Student: Which surface of the transcriptional regulator YhjC does this 81-residue minibinder cover?

The target is: MLEKTINNAICALLFRCEQQSVKEMDKIHAMQLFIKVAELESFSRAADFFALPKGSVSRQIQALEHQLGTQLLQRTTRRVKLTPEGMTYYQRAKRCVE

The starting binder is: QNMENYVLREVRKVVRKQRQNVRDTVDKSPGLLSPEQILLLIRIILKKLKPMIKIQIALAIVHYEVIRQARERDELLHHHQ

Structure prediction before any mutation:
Amino acid sequence: MLEKTINNAICALLFRCEQQSVKEMDKIHAMQLFIKVAELESFSRAADFFALPKGSVSRQIQALEHQLGTQLLQRTTRRVKLTPEGMTYYQRAKRCVE
Amino acid sequence: QNMENYVLREVRKVVRKQRQNVRDTVDKSPGLLSPEQILLLIRIILKKLKPMIKIQIALAIVHYEVIRQARERDELLHHHQ
């Protein structure tokens, strides 16, 4: 009983530490999604590359843009284009993940 | 203000959260964990913390430069008003 209570506390702590690690990796994931959208010039192709729904890719990039306080992509009807901030992010982020 | 202060602030958030996780666990298990068990938990958390800090440094540098660029553009637009 006491040993099981101690093991539960250890497991809960390790689970919370793992959840924090996942949150930090989620930030890298959004960066990688952006890089792929910029390279392929297509939300659909980037979504296919990561086996994700297209709405998920768009939403995660919008969340990144909200966090930064600026747009990284111009969302025209027919083309994906980088903003000046998007070009800076792309160049610097690509160095981080390589 | 500058990149170094921004990066340190973001890294401190990661460290602070992990310290709080340990504190919350110890508080929920009063007197149940021996000093040796607490040290083991701390060692495991420190081992996991290093890669999280490396990730946060890299992200903070990239984010700072983009945030600064955006603010500088906004200031130029307001200056010309």
């Amino acid at each position: 009983m006491l040993e099981k209570t101690i093991n539960n506390a250890i497991c809960a702590l390790l689970f919370r530490c793992e959840q924090q690690s996942v949150k930090e990796m989620d930030k890298i994931h959004a960066m990688q999604l952006f890089i792929k959208v910029a390279e392929l010039e297509s939300f659909s192709r980037a979504a296919d590359f990561f086996a994700l729904p297209k709405g998920s890719v768009s939403r995660q990039i919008q969340a990144l843009e909200h966090q930064l306080g600026t747009q990284l992509l111009q969302r025209t009807t027919r083309r994906v284009k980088l903003t000046p901030e998007g070009m800076t992010y792309y160049q610097r982020a690509k160095r981080c993940v390589e | 203000q500058n990149m170094e202060n921004y990066v340190l602030r973001e890294v401190r958030k990661v460290v602070r959260k992990q310290r709080q996780n340990v504190r919350d666990t110890v508080d929920k298990s009063p007197g149940l964990l021996s000093p040796e068990q607490i040290l083991l938990l701390i060692r495991i958390i420190l081992k996991k913390l290093k890669p999280m800090i490396k990730i946060q440094i890299a992200l903070a540098i990239v984010h700072y430069e983009v945030i600064r660029q955006a603010r500088e553009r906004d200031e130029l637009l307001h200056h010309h008003q």

Tutor: A long, mostly helical surface with both hydrophobic and charged side chains. The binder's first helix meets the target's N-terminal region, and its second runs from there to the C-terminal region. All structures and outcomes here come from computation, with nothing measured in an assay.

Student: What does S29F do?

Tutor: It is predicted to boost binding. Serine in the binder's loop only grazes target A9, whereas phenylalanine lies against T5, N8 and A9, probably burying more surface. This variant becomes the baseline for comparison.

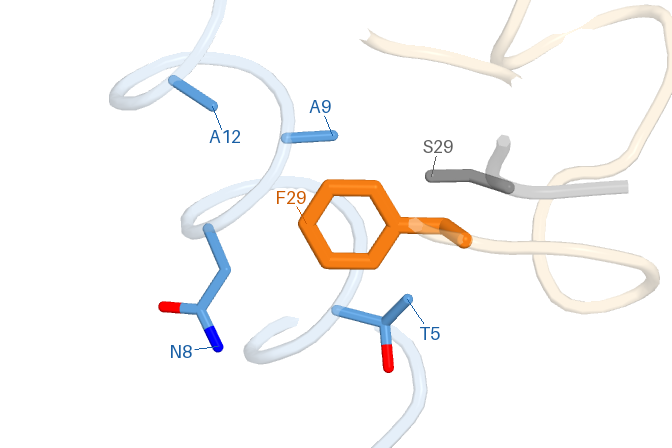
S29F, with the old side chain gray, the new one orange, and target T5, N8, A9 and A12 blue. Dashes in these pictures mark polar contacts in a single prediction; the text follows the consensus of the predictions, so the two can differ.

Student: And K28E?

Tutor: It is expected to enhance affinity greatly. Lysine on the first helix sits near target R16, positive against positive. Glutamate replaces that likely repulsion with a salt bridge, although binder D24 loses its own bridge to R16. The mutation is kept.

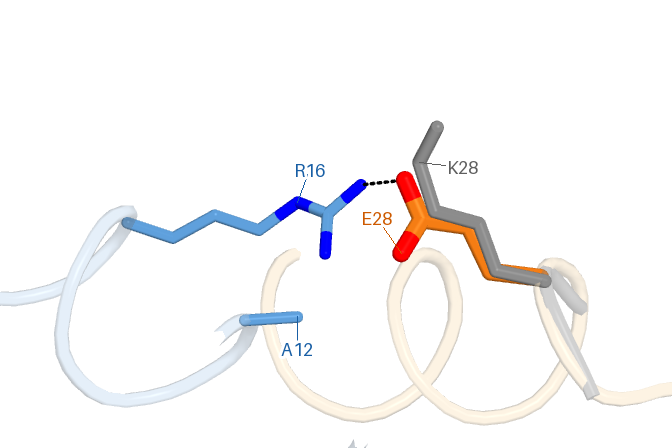
K28E beside target A12 and R16.

Student: How does V66I fare?

Tutor: It is predicted to destabilize the complex severely. Either side chain on the second helix touches target L68, E85, T88 and Y89, but binder I55 loses target E24 and binder V62 loses A93. The extra methyl may nudge the helix away. Valine stays.

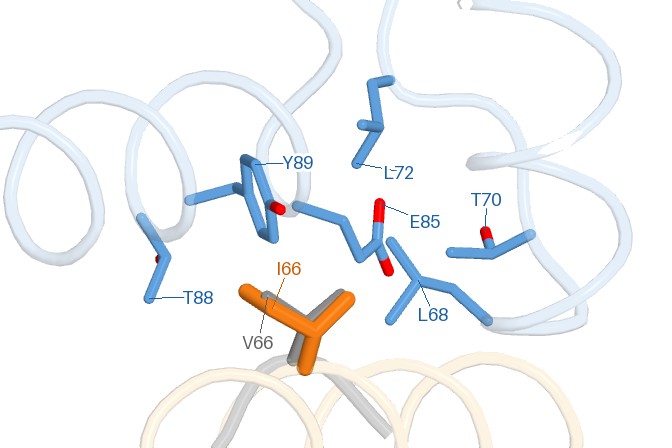
V66I among target L68, E85, T88 and Y89.

Student: What about V62I?

Tutor: This mutation is predicted to diminish binding and is dropped. One turn earlier on that helix, valine nestles among target M31, Y89, R92 and A93. Isoleucine trades M31 for C96, suggesting that the larger group sits differently.

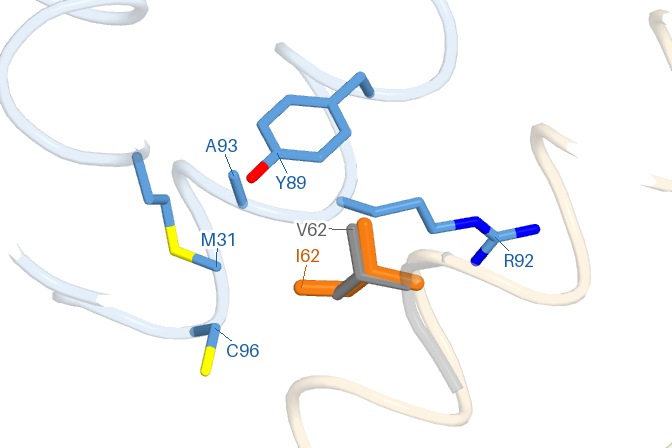
V62I with target M31, Y89, R92, A93 and C96.

Student: What happens with L41V?

Tutor: It is expected to reduce affinity sharply. Leucine, early in the second helix, spans target A9, I10 and L13, while valine reaches only L13. It seems too short for this hydrophobic patch, so the baseline stands.

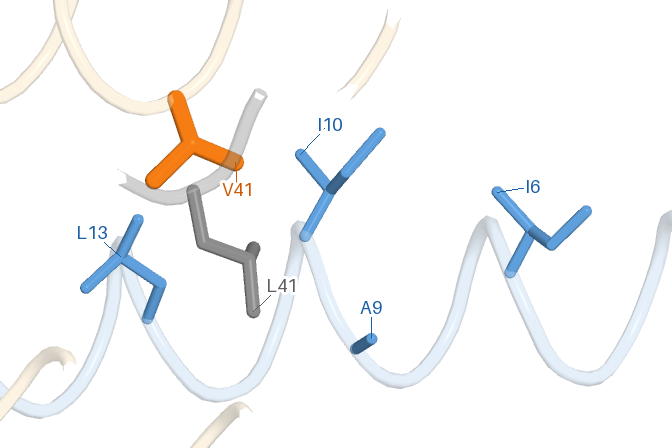
L41V facing target I6, A9, I10 and L13.

Student: And Q69L?

Tutor: It is predicted to diminish binding greatly. Glutamine, late in the second helix, touches target E85 and hydrogen-bonds to T88 and the P84 backbone. Leucine merely rests on T88 and cannot make those bonds, which probably explains the cost. Glutamine remains.

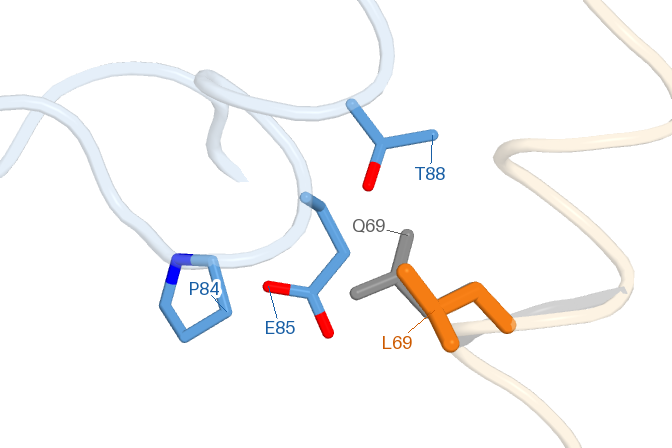
Q69L near target P84, E85 and T88.

Student: What does E28Y give?

Tutor: A variant predicted to destabilize the complex strongly. Tyrosine hardly reaches target R16, and the salt bridge disappears. Avoiding a positive charge is apparently not enough here, and the baseline keeps glutamate.

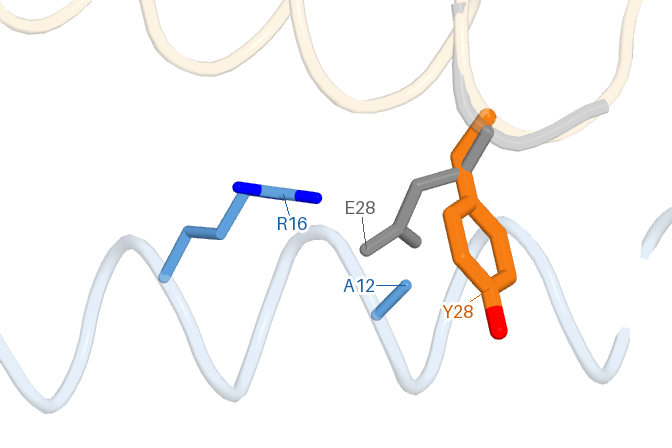
E28Y alongside target A12 and R16.

Student: How about T25V?

Tutor: Predicted binding is about the same. On the first helix, valine keeps target A9 and L13 and adds A12, but forfeits threonine's hydrogen bond to R16. Binder D24 regains its bridge to R16, so gains and losses may cancel. Threonine stays.

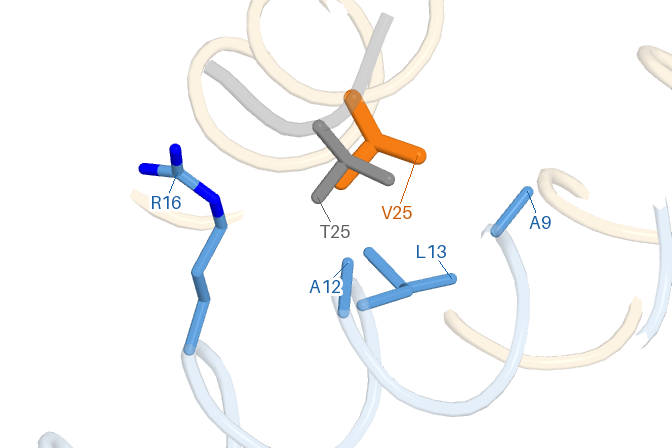
T25V with target A9, A12, L13 and R16.

Student: What is the effect of I45A?

Tutor: It is predicted to stabilize the complex. Isoleucine on the second helix contacts target L13 and C17, while alanine just brushes L13. However, binder V14 and N21 gain hydrogen bonds with target Q20, and binder K17 now touches it. Less bulk may let the first helix settle closer. Alanine joins the baseline.

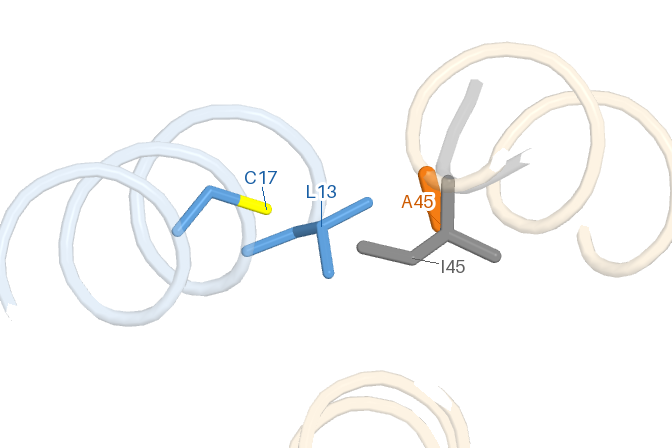
I45A opposite target L13 and C17.

Student: And V62A?

Tutor: That is expected to reduce affinity. Alanine retains target R92 but gives up M31, Y89 and A93, and a new hydrogen bond from binder H63 to Y89 apparently cannot compensate. Valine, which stays, seems to fit better than either the smaller or the larger residue.

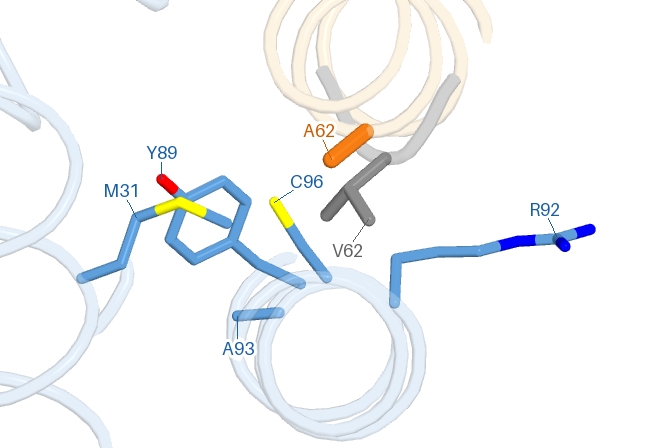
V62A amid target M31, Y89, R92 and A93.

Student: How does L59F compare?

Tutor: It is predicted to destabilize the complex and is set aside. Midway along the second helix, both residues touch target K27, I28 and M31. The contacts don't explain the difference, though the ring may be too bulky.

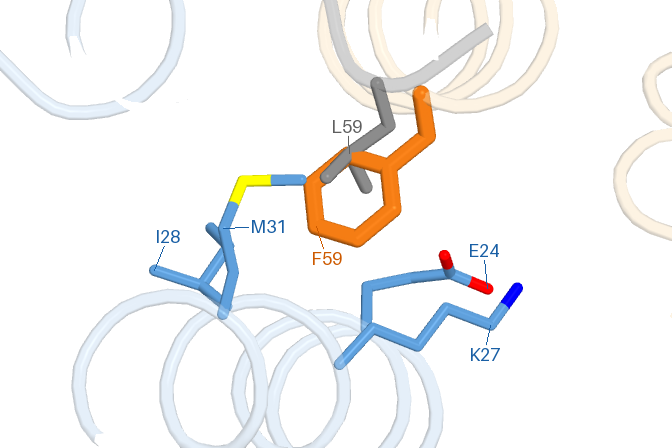
L59F beside target E24, K27, I28 and M31.

Student: And L59V?

Tutor: Valine is expected to enhance affinity and is carried forward. It keeps target K27 and M31 while losing I28, so added contact is not the reason. Together with phenylalanine, it suggests that room is limited here.

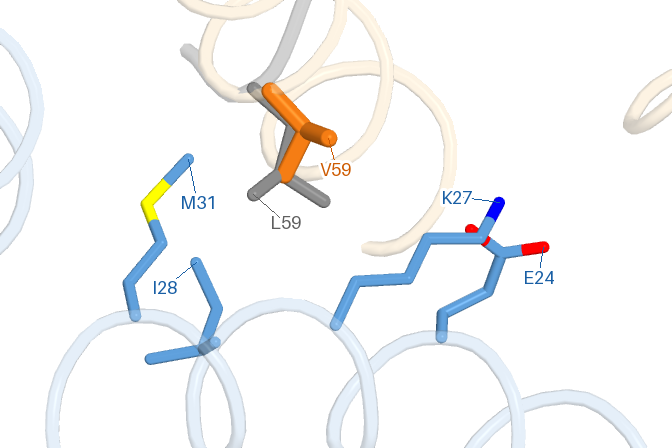
L59V with target E24, K27, I28 and M31.

Student: What does L41R do?

Tutor: It is predicted to diminish binding steeply. Arginine touches target A9 and L13 but loses I10, and binder L33 and L40 lose target A9 and I6, respectively. A charge probably suits this nonpolar patch poorly. Leucine is retained.

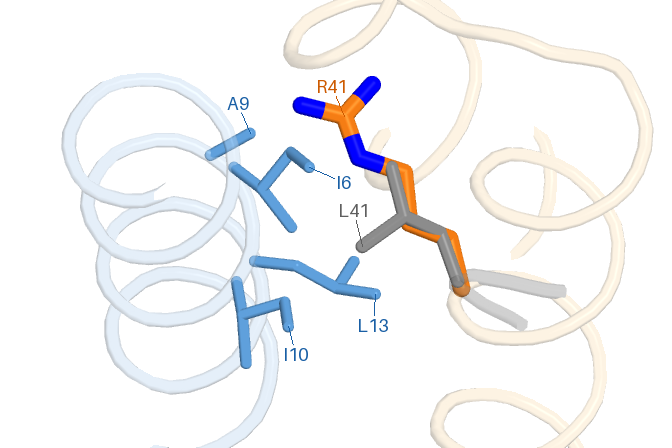
L41R facing target I6, A9, I10 and L13.

Student: What about Q37L?

Tutor: Expected affinity hardly moves. Near the start of the second helix, leucine touches target I6 as glutamine does, while binder L33 and L40 lose contacts. The baseline is unchanged.

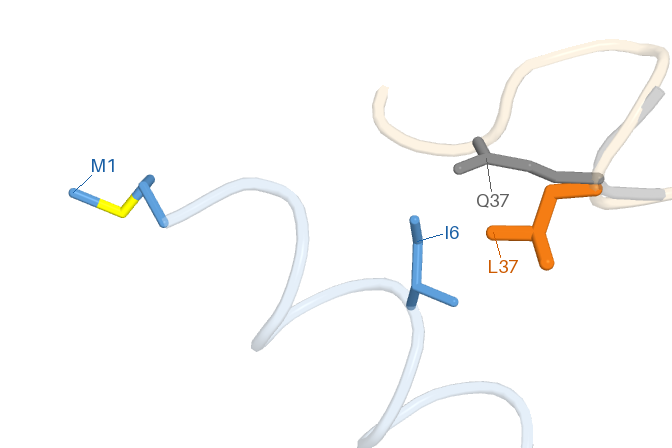
Q37L near target M1 and I6.

Student: And Q37D?

Tutor: The complex is predicted to be about as stable. Aspartate also meets target I6, and its charge seems tolerated. It is not adopted.

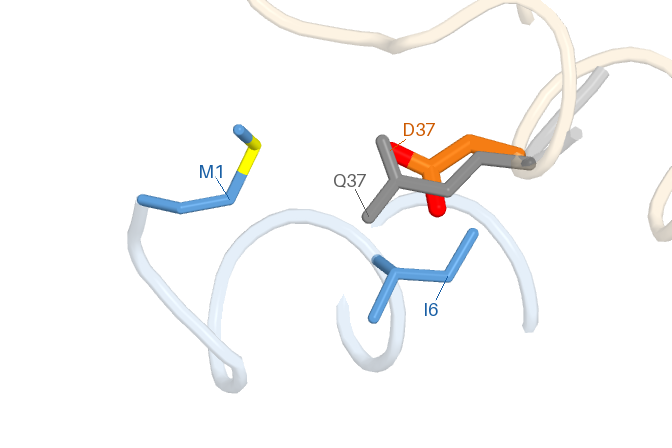
Q37D beside target M1 and I6.

Student: How does Q37I fare?

Tutor: It leaves predicted binding much the same, so glutamine stays. Isoleucine keeps the contact with target I6, though binder L40 loses its own. This position appears fairly indifferent to side-chain chemistry.

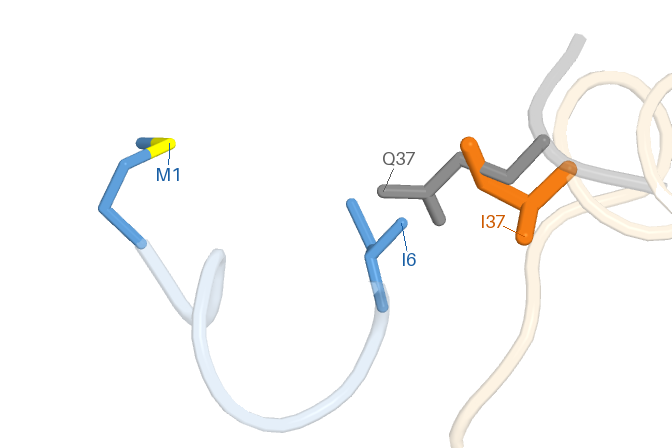
Q37I with target M1 and I6.

Student: Which variant is best overall?

Tutor: K28E/S29F/I45A/L59V, which is predicted to boost binding greatly over the start and has a confidently modelled interface.

Its sequence is: QNMENYVLREVRKVVRKQRQNVRDTVDEFPGLLSPEQILLLIRIALKKLKPMIKIQIAVAIVHYEVIRQARERDELLHHHQ

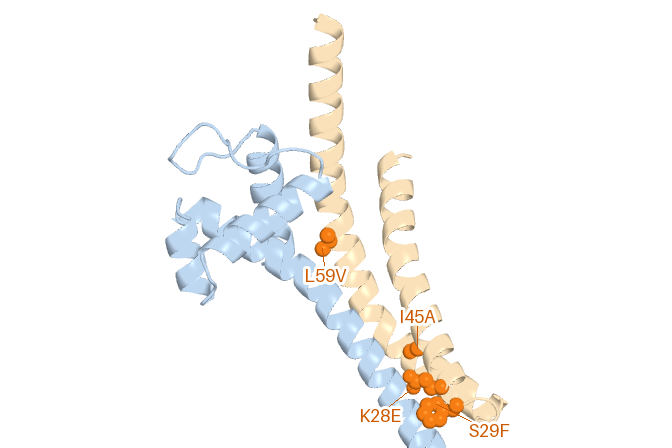
The whole final complex, with the target pale blue, the binder pale orange and the mutated side chains as orange spheres.

Student: So what does this target want from a binder?

Tutor: The predictions favor hydrophobic side chains of closely matched size: leucine at binder position 41 against target A9, I10 and L13, phenylalanine at 29 over target N8 and A9, and valines at 59, 62 and 66 along the surface formed by target M31, L68 and Y89. Alanine is preferred to isoleucine at 45. They also favor specific polar partners, with glutamate at 28 for target R16 and glutamine at 69 for target T88.

On the binder, they disfavor extra bulk at 59, 62 or 66, alanine at 62, a shorter or positively charged residue at 41, and loss of the polar partners at 28 and 69. Positions 25 and 37 tolerate the mutations tried.